# A minibinder against a protein adenylyltransferase

The starting design is a helical minibinder of 71 residues, set against a protein adenylyltransferase from Methanomicrobiales.

Target sequence: MNSNCHSERADDNKQINRDKTKLQRIVAALNKNYPFFEQKYNIKEISIIGLYARGEQTKESDLDIMVDFKEPIGWEVVDLRDDLEKLLGIKVDLVLKSGVMQRKRLYSGILEDAVYVKA

Starting binder sequence: MSEYEKELKRIFSKYGPEADEYFDFLTAGPPFTREDVYLYARIQKFFEEKGASPEEIKRMQKLEKEIRKEQ

Computed backbone of the complex, before any changes:
């Protein structure tokens, strides 16, 4: 594993317990299963956003996953969420990148924090 | 109205008037927001609670996919 995502900047010295161990496990599981999701759902890109991306999750936190598709998805997005939940054992809150990009100014922080899963 | 839209509407009509609103959502275009994903999940739960089989749900999903290709 060669991680070049190591630009750490000082926060305002808040004592935040940033636990990245679960993030690493989630990314590994998604990388291992990426061909399945790409083939079944025409996935173009998967990233982890929100509390998990920042290491700020609690055990009650939903896992925010942002996805982009090679072609527009519809109702079958429910199956995608279910498959992700089965794989990861965590309740998934699925975010569509197409919608984020429609309102990029509103969501700029989400894009900055995103941790991308390697294709 | 395309043949895929006619068939999906025919199936939805068997599930009462609430399904009409869901039909309109499903045929309006691709989802953009987190709330749209939640609405898809609510729609699937609605049909499950009304007794739709997994096969019928998959059929409705496929029809929705074909309708989307026509747009």
């Amino acid at each position: 594993m060669n991680s070049n995502c190591h630009s750490e900047r000082a926060d305002d010295n808040k004592q935040i317990n940033r636990d990245k161990t679960k993030l690493q496990r989630i990314v590994a599981a998604l990388n291992k299963n990426y061909p399945f999701f790409e083939q079944k759902y025409n996935i173009k890109e998967i990233s982890i956003i929100g509390l998990y991306a920042r290491g700020e999750q609690t055990k009650e936190s939903d896992l925010d996953i942002m996805v982009d598709f090679k072609e527009p998805i519809g109702w079958e997005v429910v199956d995608l969420r279910d498959d992700l939940e089965k794989l990861l054992g965590i309740k998934v809150d699925l975010v569509l990148k197409s919608g984020v990009m429609q309102r990029k100014r509103l969501y700029s922080g989400i894009l900055e924090d995103a941790v991308y899963v390697k294709a | 109205m395309s043949e895929y839209e006619k068939e999906l509407k025919r199936i939805f009509s068997k599930y009462g008037p609430e399904a009409d609103e869901y039909f309109d959502f499903l045929t309006a275009g691709p989802p953009f927001t987190r709330e749209d994903v939640y609405l898809y999940a609510r729609i699937q739960k609605f049909f499950e609670e009304k007794g739709a089989s997994p096969e019928e749900i998959k059929r409705m999903q496929k029809l929705e996919k074909e309708i989307r290709k026509e747009q």

The binder surrounds target W75 with F12 and L26 from its first two helices, Y40, I43, Q44 and F47 from helix 3, and M60, Q61 and E64 from helix 4. Helix 3 also reaches a target strand, where binder R34 and Y38 meet target D93, and the preceding loop lies against target L96, G99 and Q102. All structures and binding effects described here come from computation, not experiment.

Each mutant is made from, and compared with, the best design so far, called the template. Substitutions always refer to the binder.

## Helices 3 and 4 along the target helix

The first mutant, A41F, replaces a helix 3 alanine that only grazes target V78 and R81. Versus the template, it is predicted to bind better. The phenyl ring rests on both residues, probably covering surface that a methyl group cannot reach. Elsewhere, binder R68 gains a salt bridge to target E76, while the losses include the hydrogen bond from binder Y38 to target D93. A41F enters the template.

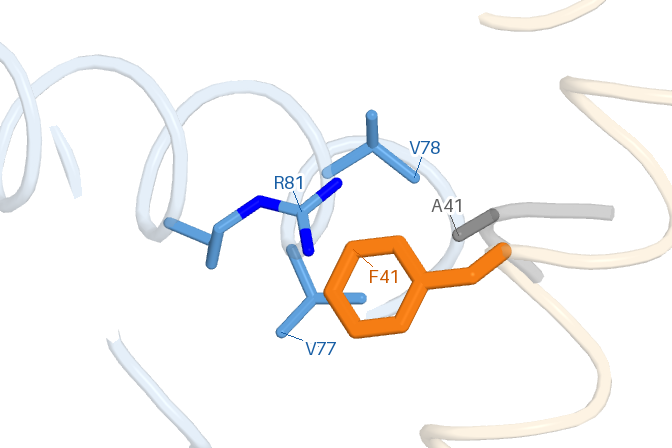
A41F beside target V77, V78 and R81, with the old side chain in gray, the new one in orange and target residues in blue. The close-ups each come from a single predicted structure, whose polar contacts are dashed; some don't hold up in repeat predictions, and the text doesn't count them.

Y40I/F41E/E64A alters the tyrosine lying on target G74, W75 and V77, the new phenylalanine on V78 and R81, and a glutamate that touches W75 and hydrogen-bonds to its backbone. Checked in silico, it looks like a severe downgrade and is set aside. No reliable bound arrangement emerges, so there are no new contacts to interpret, and this mutant alone cannot show which substitution is responsible.

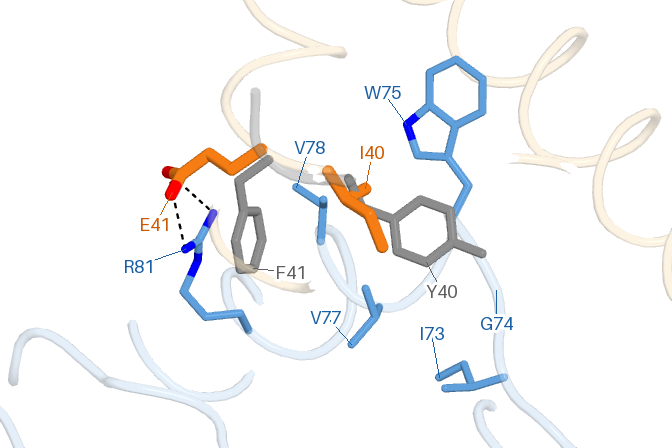
Y40I and F41E with target I73, G74, W75, V77, V78 and R81.

Q61Y replaces a helix 4 glutamine that leans on target W75. The substitution is expected to lower affinity for the target, and Q61 stays. The tyrosine still touches W75, reaches target E76 and D79, and hydrogen-bonds to D79. These contacts do not explain the loss, a reminder that touching more of the target need not improve a design.

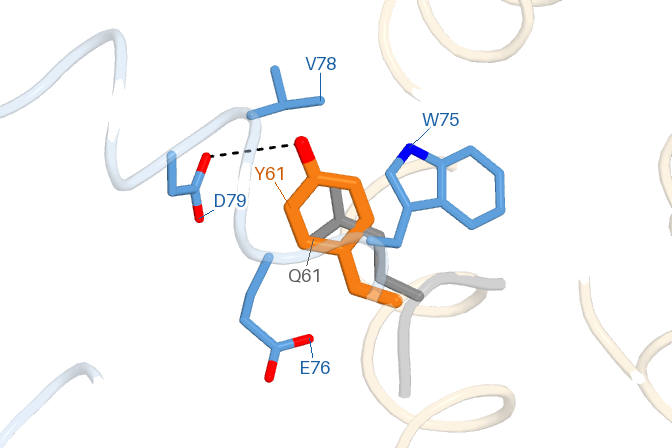
Q61Y near target W75, E76, V78 and D79.

Q61M exchanges the same glutamine beside target W75 for methionine. With it in place, the binder is predicted to bind about as before, and the template is unchanged. Methionine touches target W75 and D79. Being flexible and close to glutamine in size, it may fit more easily than an aromatic ring.

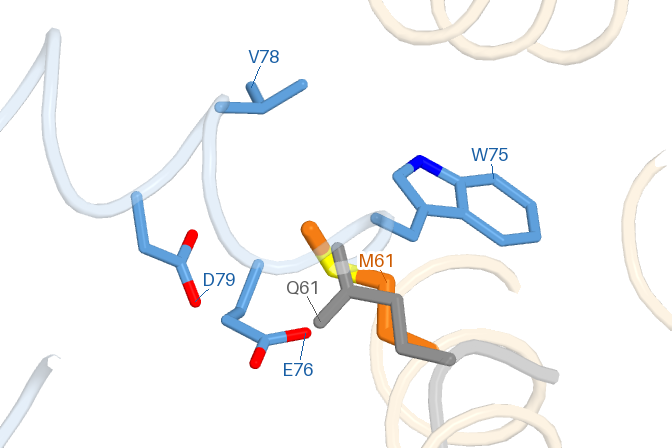
Q61M near target W75, E76, V78 and D79.

## The loop before helix 3

F32R changes a loop phenylalanine that meets target G99 and Q102 in the starting design but has no consistent contact in the current template. Swapping in arginine is predicted to give a stronger binder, and it is carried forward. R32 merely brushes G99 and Q102, but binder P30 now settles on target P72, and binder P31 on target I73 and L96. The benefit may therefore come from the seating of the whole loop.

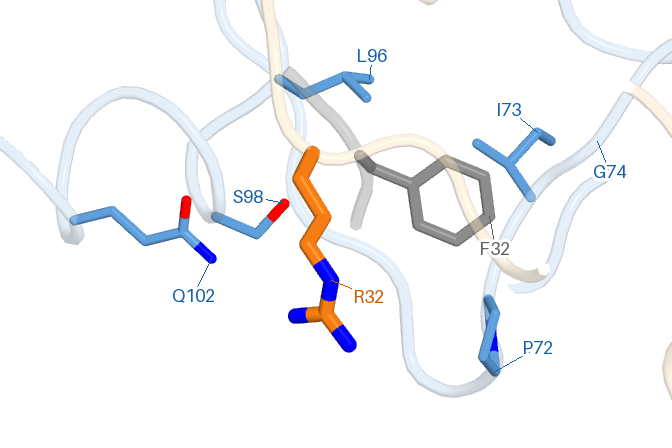
F32R with target P72, I73, G74, L96, S98 and Q102.

## Around target W75 and R81

Y40S removes the ring that covers target G74, W75 and V77. Put simply, the modelled binder sticks less tightly, so the template stands. Serine scarcely reaches target W75, V77 and V78, and packing is also lost between binder Y38 and target D93 and between binder E64 and target W75. This largely nonpolar patch seems to need more hydrocarbon than serine offers.

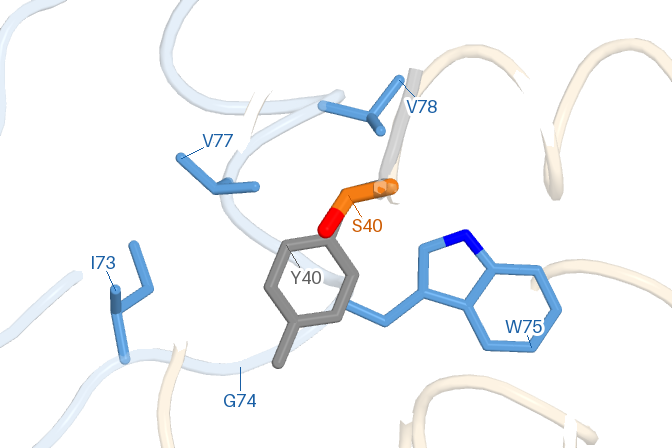
Y40S against target I73, G74, W75, V77 and V78.

F41S replaces the ring resting on target V78 and R81. Against the template, it is computed to bind worse and is dropped. Serine hydrogen-bonds to R81 but gives up the packing. Arginine has a long hydrocarbon stem as well as a charged tip, and a side chain large enough to lie against it appears more useful than this hydrogen bond alone.

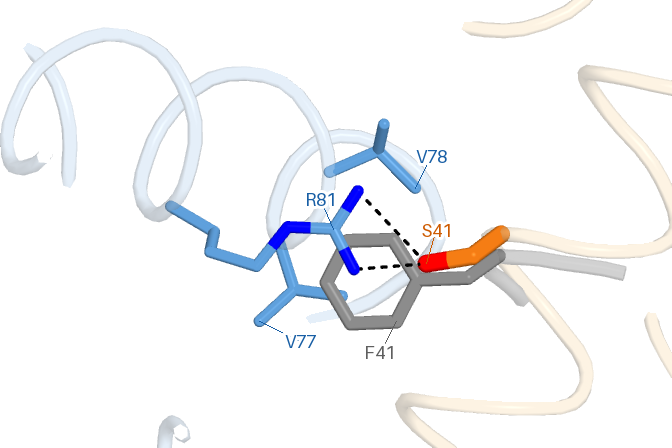
F41S beside target V77, V78 and R81.

E64W replaces the glutamate that touches target W75 and bonds to its backbone, close to the like-charged target E76. In silico, this looks like a major downgrade, and it is discarded. The mutant has no dependable placement on the target. Plausibly the bulky indole neither fits the space nor reproduces the hydrogen bond, although no contacts are available to confirm this.

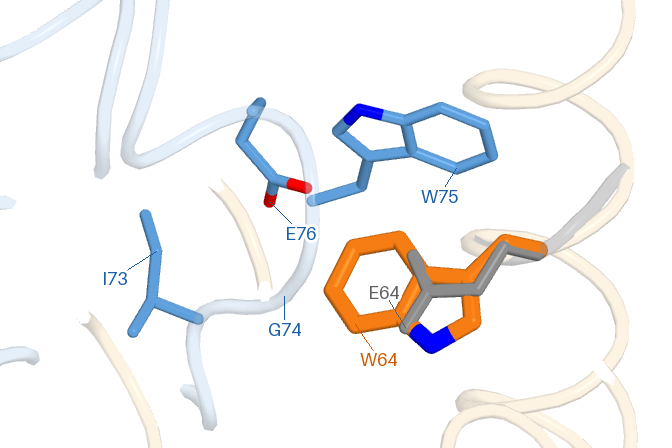
E64W laid onto the earlier design's pose, with target I73, G74, W75 and E76.

## The far side of helix 3

L39E puts a charge at a position with no persistent target contact. It is expected to raise affinity for the target and joins the template. The glutamate makes no lasting contact either, and binder E64 loses its packing against target W75 while keeping the hydrogen bond. The contacts leave the gain unexplained; an effect on the binder's own fold or charge is possible.

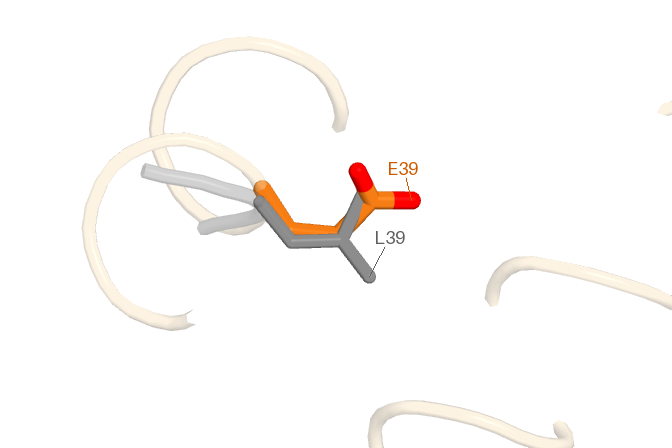
L39E, with no target residue near enough to be drawn.

## The rim of the W75 pocket

Y40I/Q61R/E64A changes three neighbours of target W75: the tyrosine that also covers G74 and V77, the glutamine that leans on it, and the glutamate bonded to its backbone. Once these substitutions are made, the binder is predicted to hold the target far more loosely, and the mutant is rejected. I40 touches target W75 and V77, and R61 forms a salt bridge with target D79, but A64 hardly reaches W75 and binder P31 leaves target I73 and L96. The missing backbone bond is a suspect, though it is not isolated here.

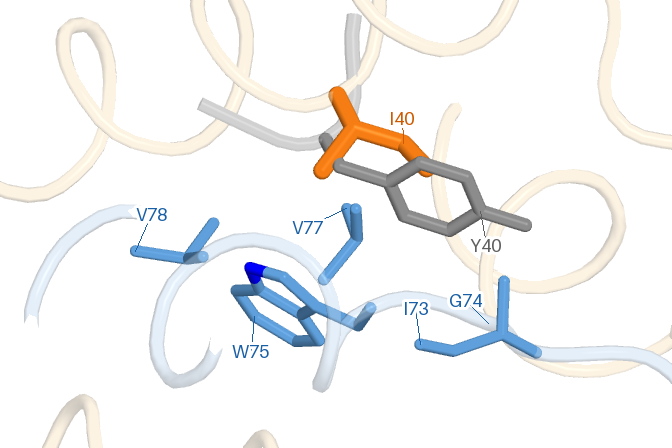
Y40I from the triple mutant, with target I73, G74, W75, V77 and V78.

E64S shortens only the glutamate bonded to the backbone of target W75, also removing its charge from beside target E76. The swap is predicted to leave a weaker binder, so E64 remains. Serine just skims W75 and lacks the hydrogen bond. That loss apparently outweighs both the relief of repulsion and a new salt bridge from binder K58 to target D79.

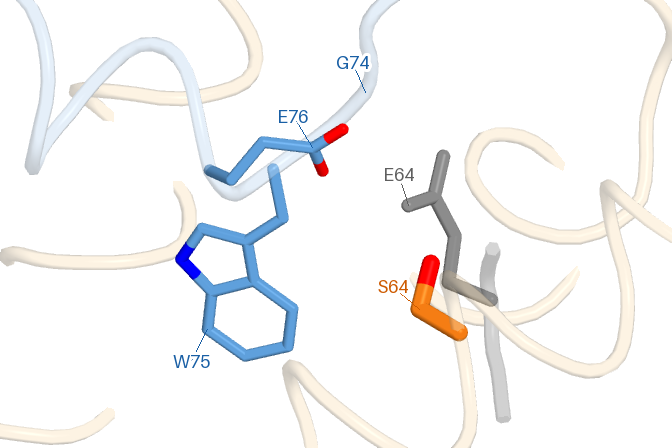
E64S beside target G74, W75 and E76.

## Helix 3 from the target strand to R81

R34N replaces the arginine that pairs with target D93. In short, the modelled binder sticks about as it did, and the template keeps R34. Asparagine lies against target V95 and L96 and hydrogen-bonds to the L96 backbone, while binder P31 loses touch with L96. The new contacts seem roughly to repay the lost ones.

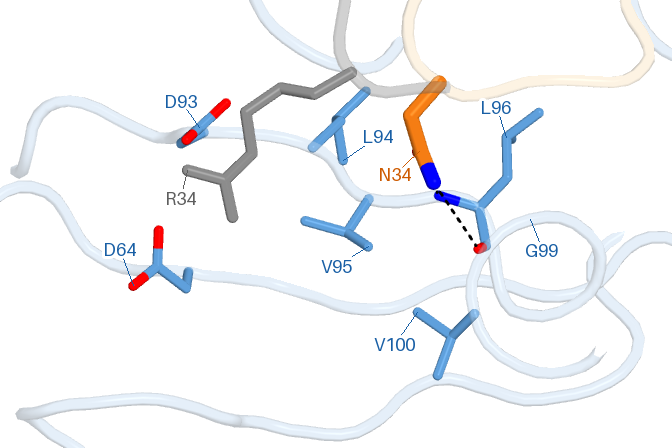
R34N with target D64, D93, L94, V95, L96, G99 and V100.

Y38K/Y40I/F41E replaces three aromatic residues. In this template Y38 touches and hydrogen-bonds to target D93, Y40 covers target G74, W75 and V77, and F41 rests on target V78 and R81. Versus the template, the mutant is predicted to bind better, and all three substitutions are adopted. K38 only grazes D93, I40 holds W75 and V77, and E41 both packs against R81 and forms a salt bridge with it. Binder R32 gains a hydrogen bond to target Q102, and binder E64 again packs against target W75.

The charge pairing may help, but no single substitution can be credited. Y40I and F41E also appeared together in a mutant that fared very poorly, which casts suspicion on their companion there, E64A, although the template has since changed.

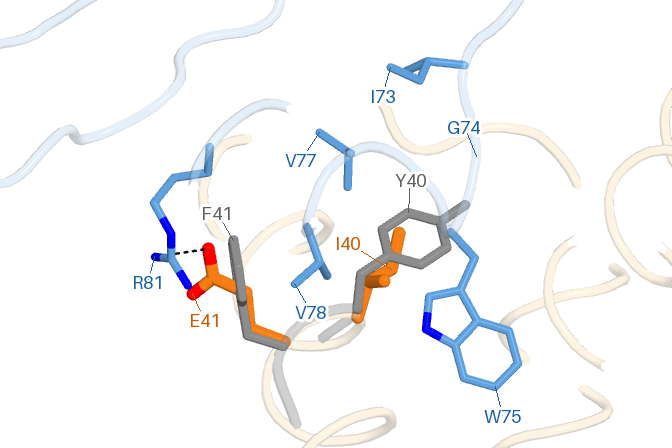
Y40I and F41E with target I73, G74, W75, V77, V78 and R81.

E41L trades the glutamate paired with target R81 for a nonpolar side chain. Checked computationally, it looks like a wash, and E41 is retained. Leucine lies on target V78 and R81, while binder R32 gains a backbone hydrogen bond with target G99. Broader nonpolar packing can apparently stand in for the salt bridge.

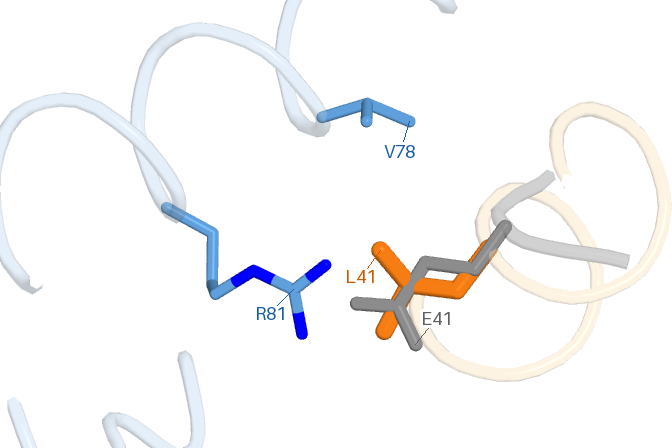
E41L beside target V78 and R81.

## The target segment from G74 to V78

E64A, now alone, trims the glutamate that packs against target W75 and bonds to its backbone. It is expected to lower affinity sharply and is not kept. Alanine makes only marginal contact with W75. Binder I43 also loses W75, binder P31 loses target I73, and binder R34 loses a salt bridge to target D64. The glutamate probably fixes the alignment of the wider interface, and its removal could account for both triple mutants that contained E64A.

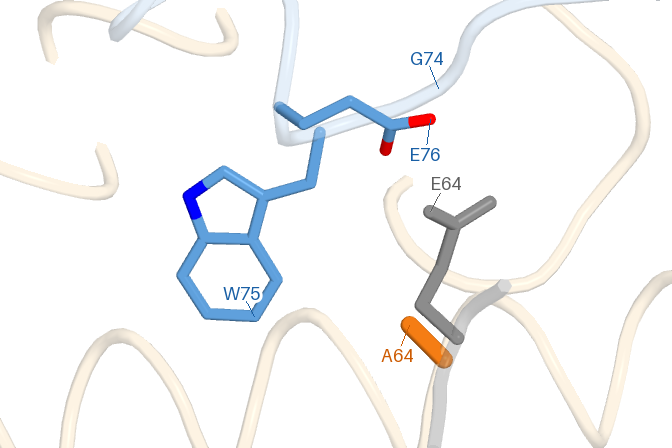
E64A beside target G74, W75 and E76.

I40L moves the branch point of the side chain resting on target W75 and V77. With this substitution, the binder is predicted to bind much as before, and I40 stays. Leucine keeps W75, but both it and binder V37 lose target V77. New contacts from binder P31 to target G74 and from binder E41 to target V78 may compensate.

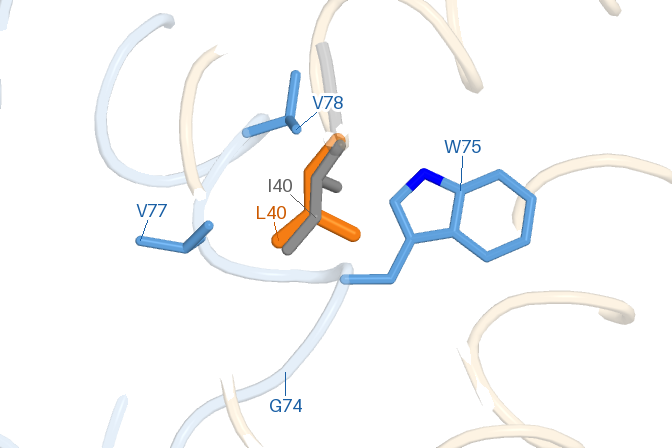
I40L with target G74, W75, V77 and V78.

## The interface as a whole

The best design carries F32R/Y38K/L39E/Y40I/A41E relative to the start. It is predicted to bind far better than the starting design, and its interface is modelled with confidence.

Final binder sequence: MSEYEKELKRIFSKYGPEADEYFDFLTAGPPRTREDVKEIERIQKFFEEKGASPEEIKRMQKLEKEIRKEQ

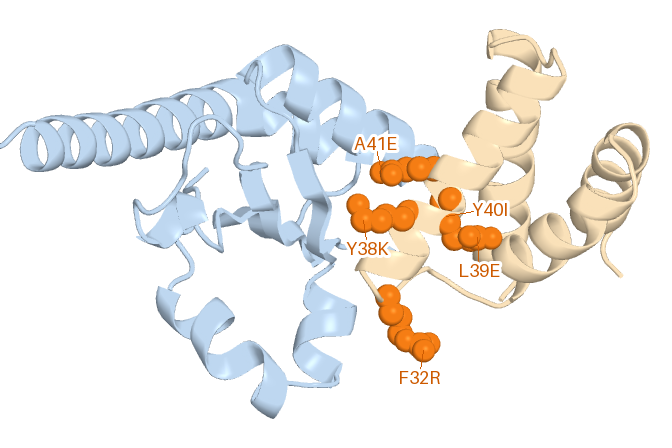
The final complex, with the target in pale blue, the binder in pale orange and side chains that differ from the start as orange spheres.

The predictions favor a largely hydrophobic pocket around target W75, lined by binder F12, L26, I40, I43, F47, M60 and Q61, with hydrogen bonds from Q44 and E64. Glutamate at binder position 64 is the clearest preference despite the nearby target E76: serine does worse, and alanine and tryptophan far worse.

On helix 3, they favor a substantial hydrophobic side chain at position 40, and at position 41 one long enough to pack against target R81, whether acidic or nonpolar. Serine is best avoided at both. Position 61 accepts flexible glutamine or methionine better than tyrosine.

At the edges, the predictions favor arginine at binder position 32, with the neighbouring prolines seated on target P72, I73 and L96, and accept either arginine or asparagine at position 34 against the target strand. They also favor glutamate over leucine at position 39, although neither has a steady contact with the target.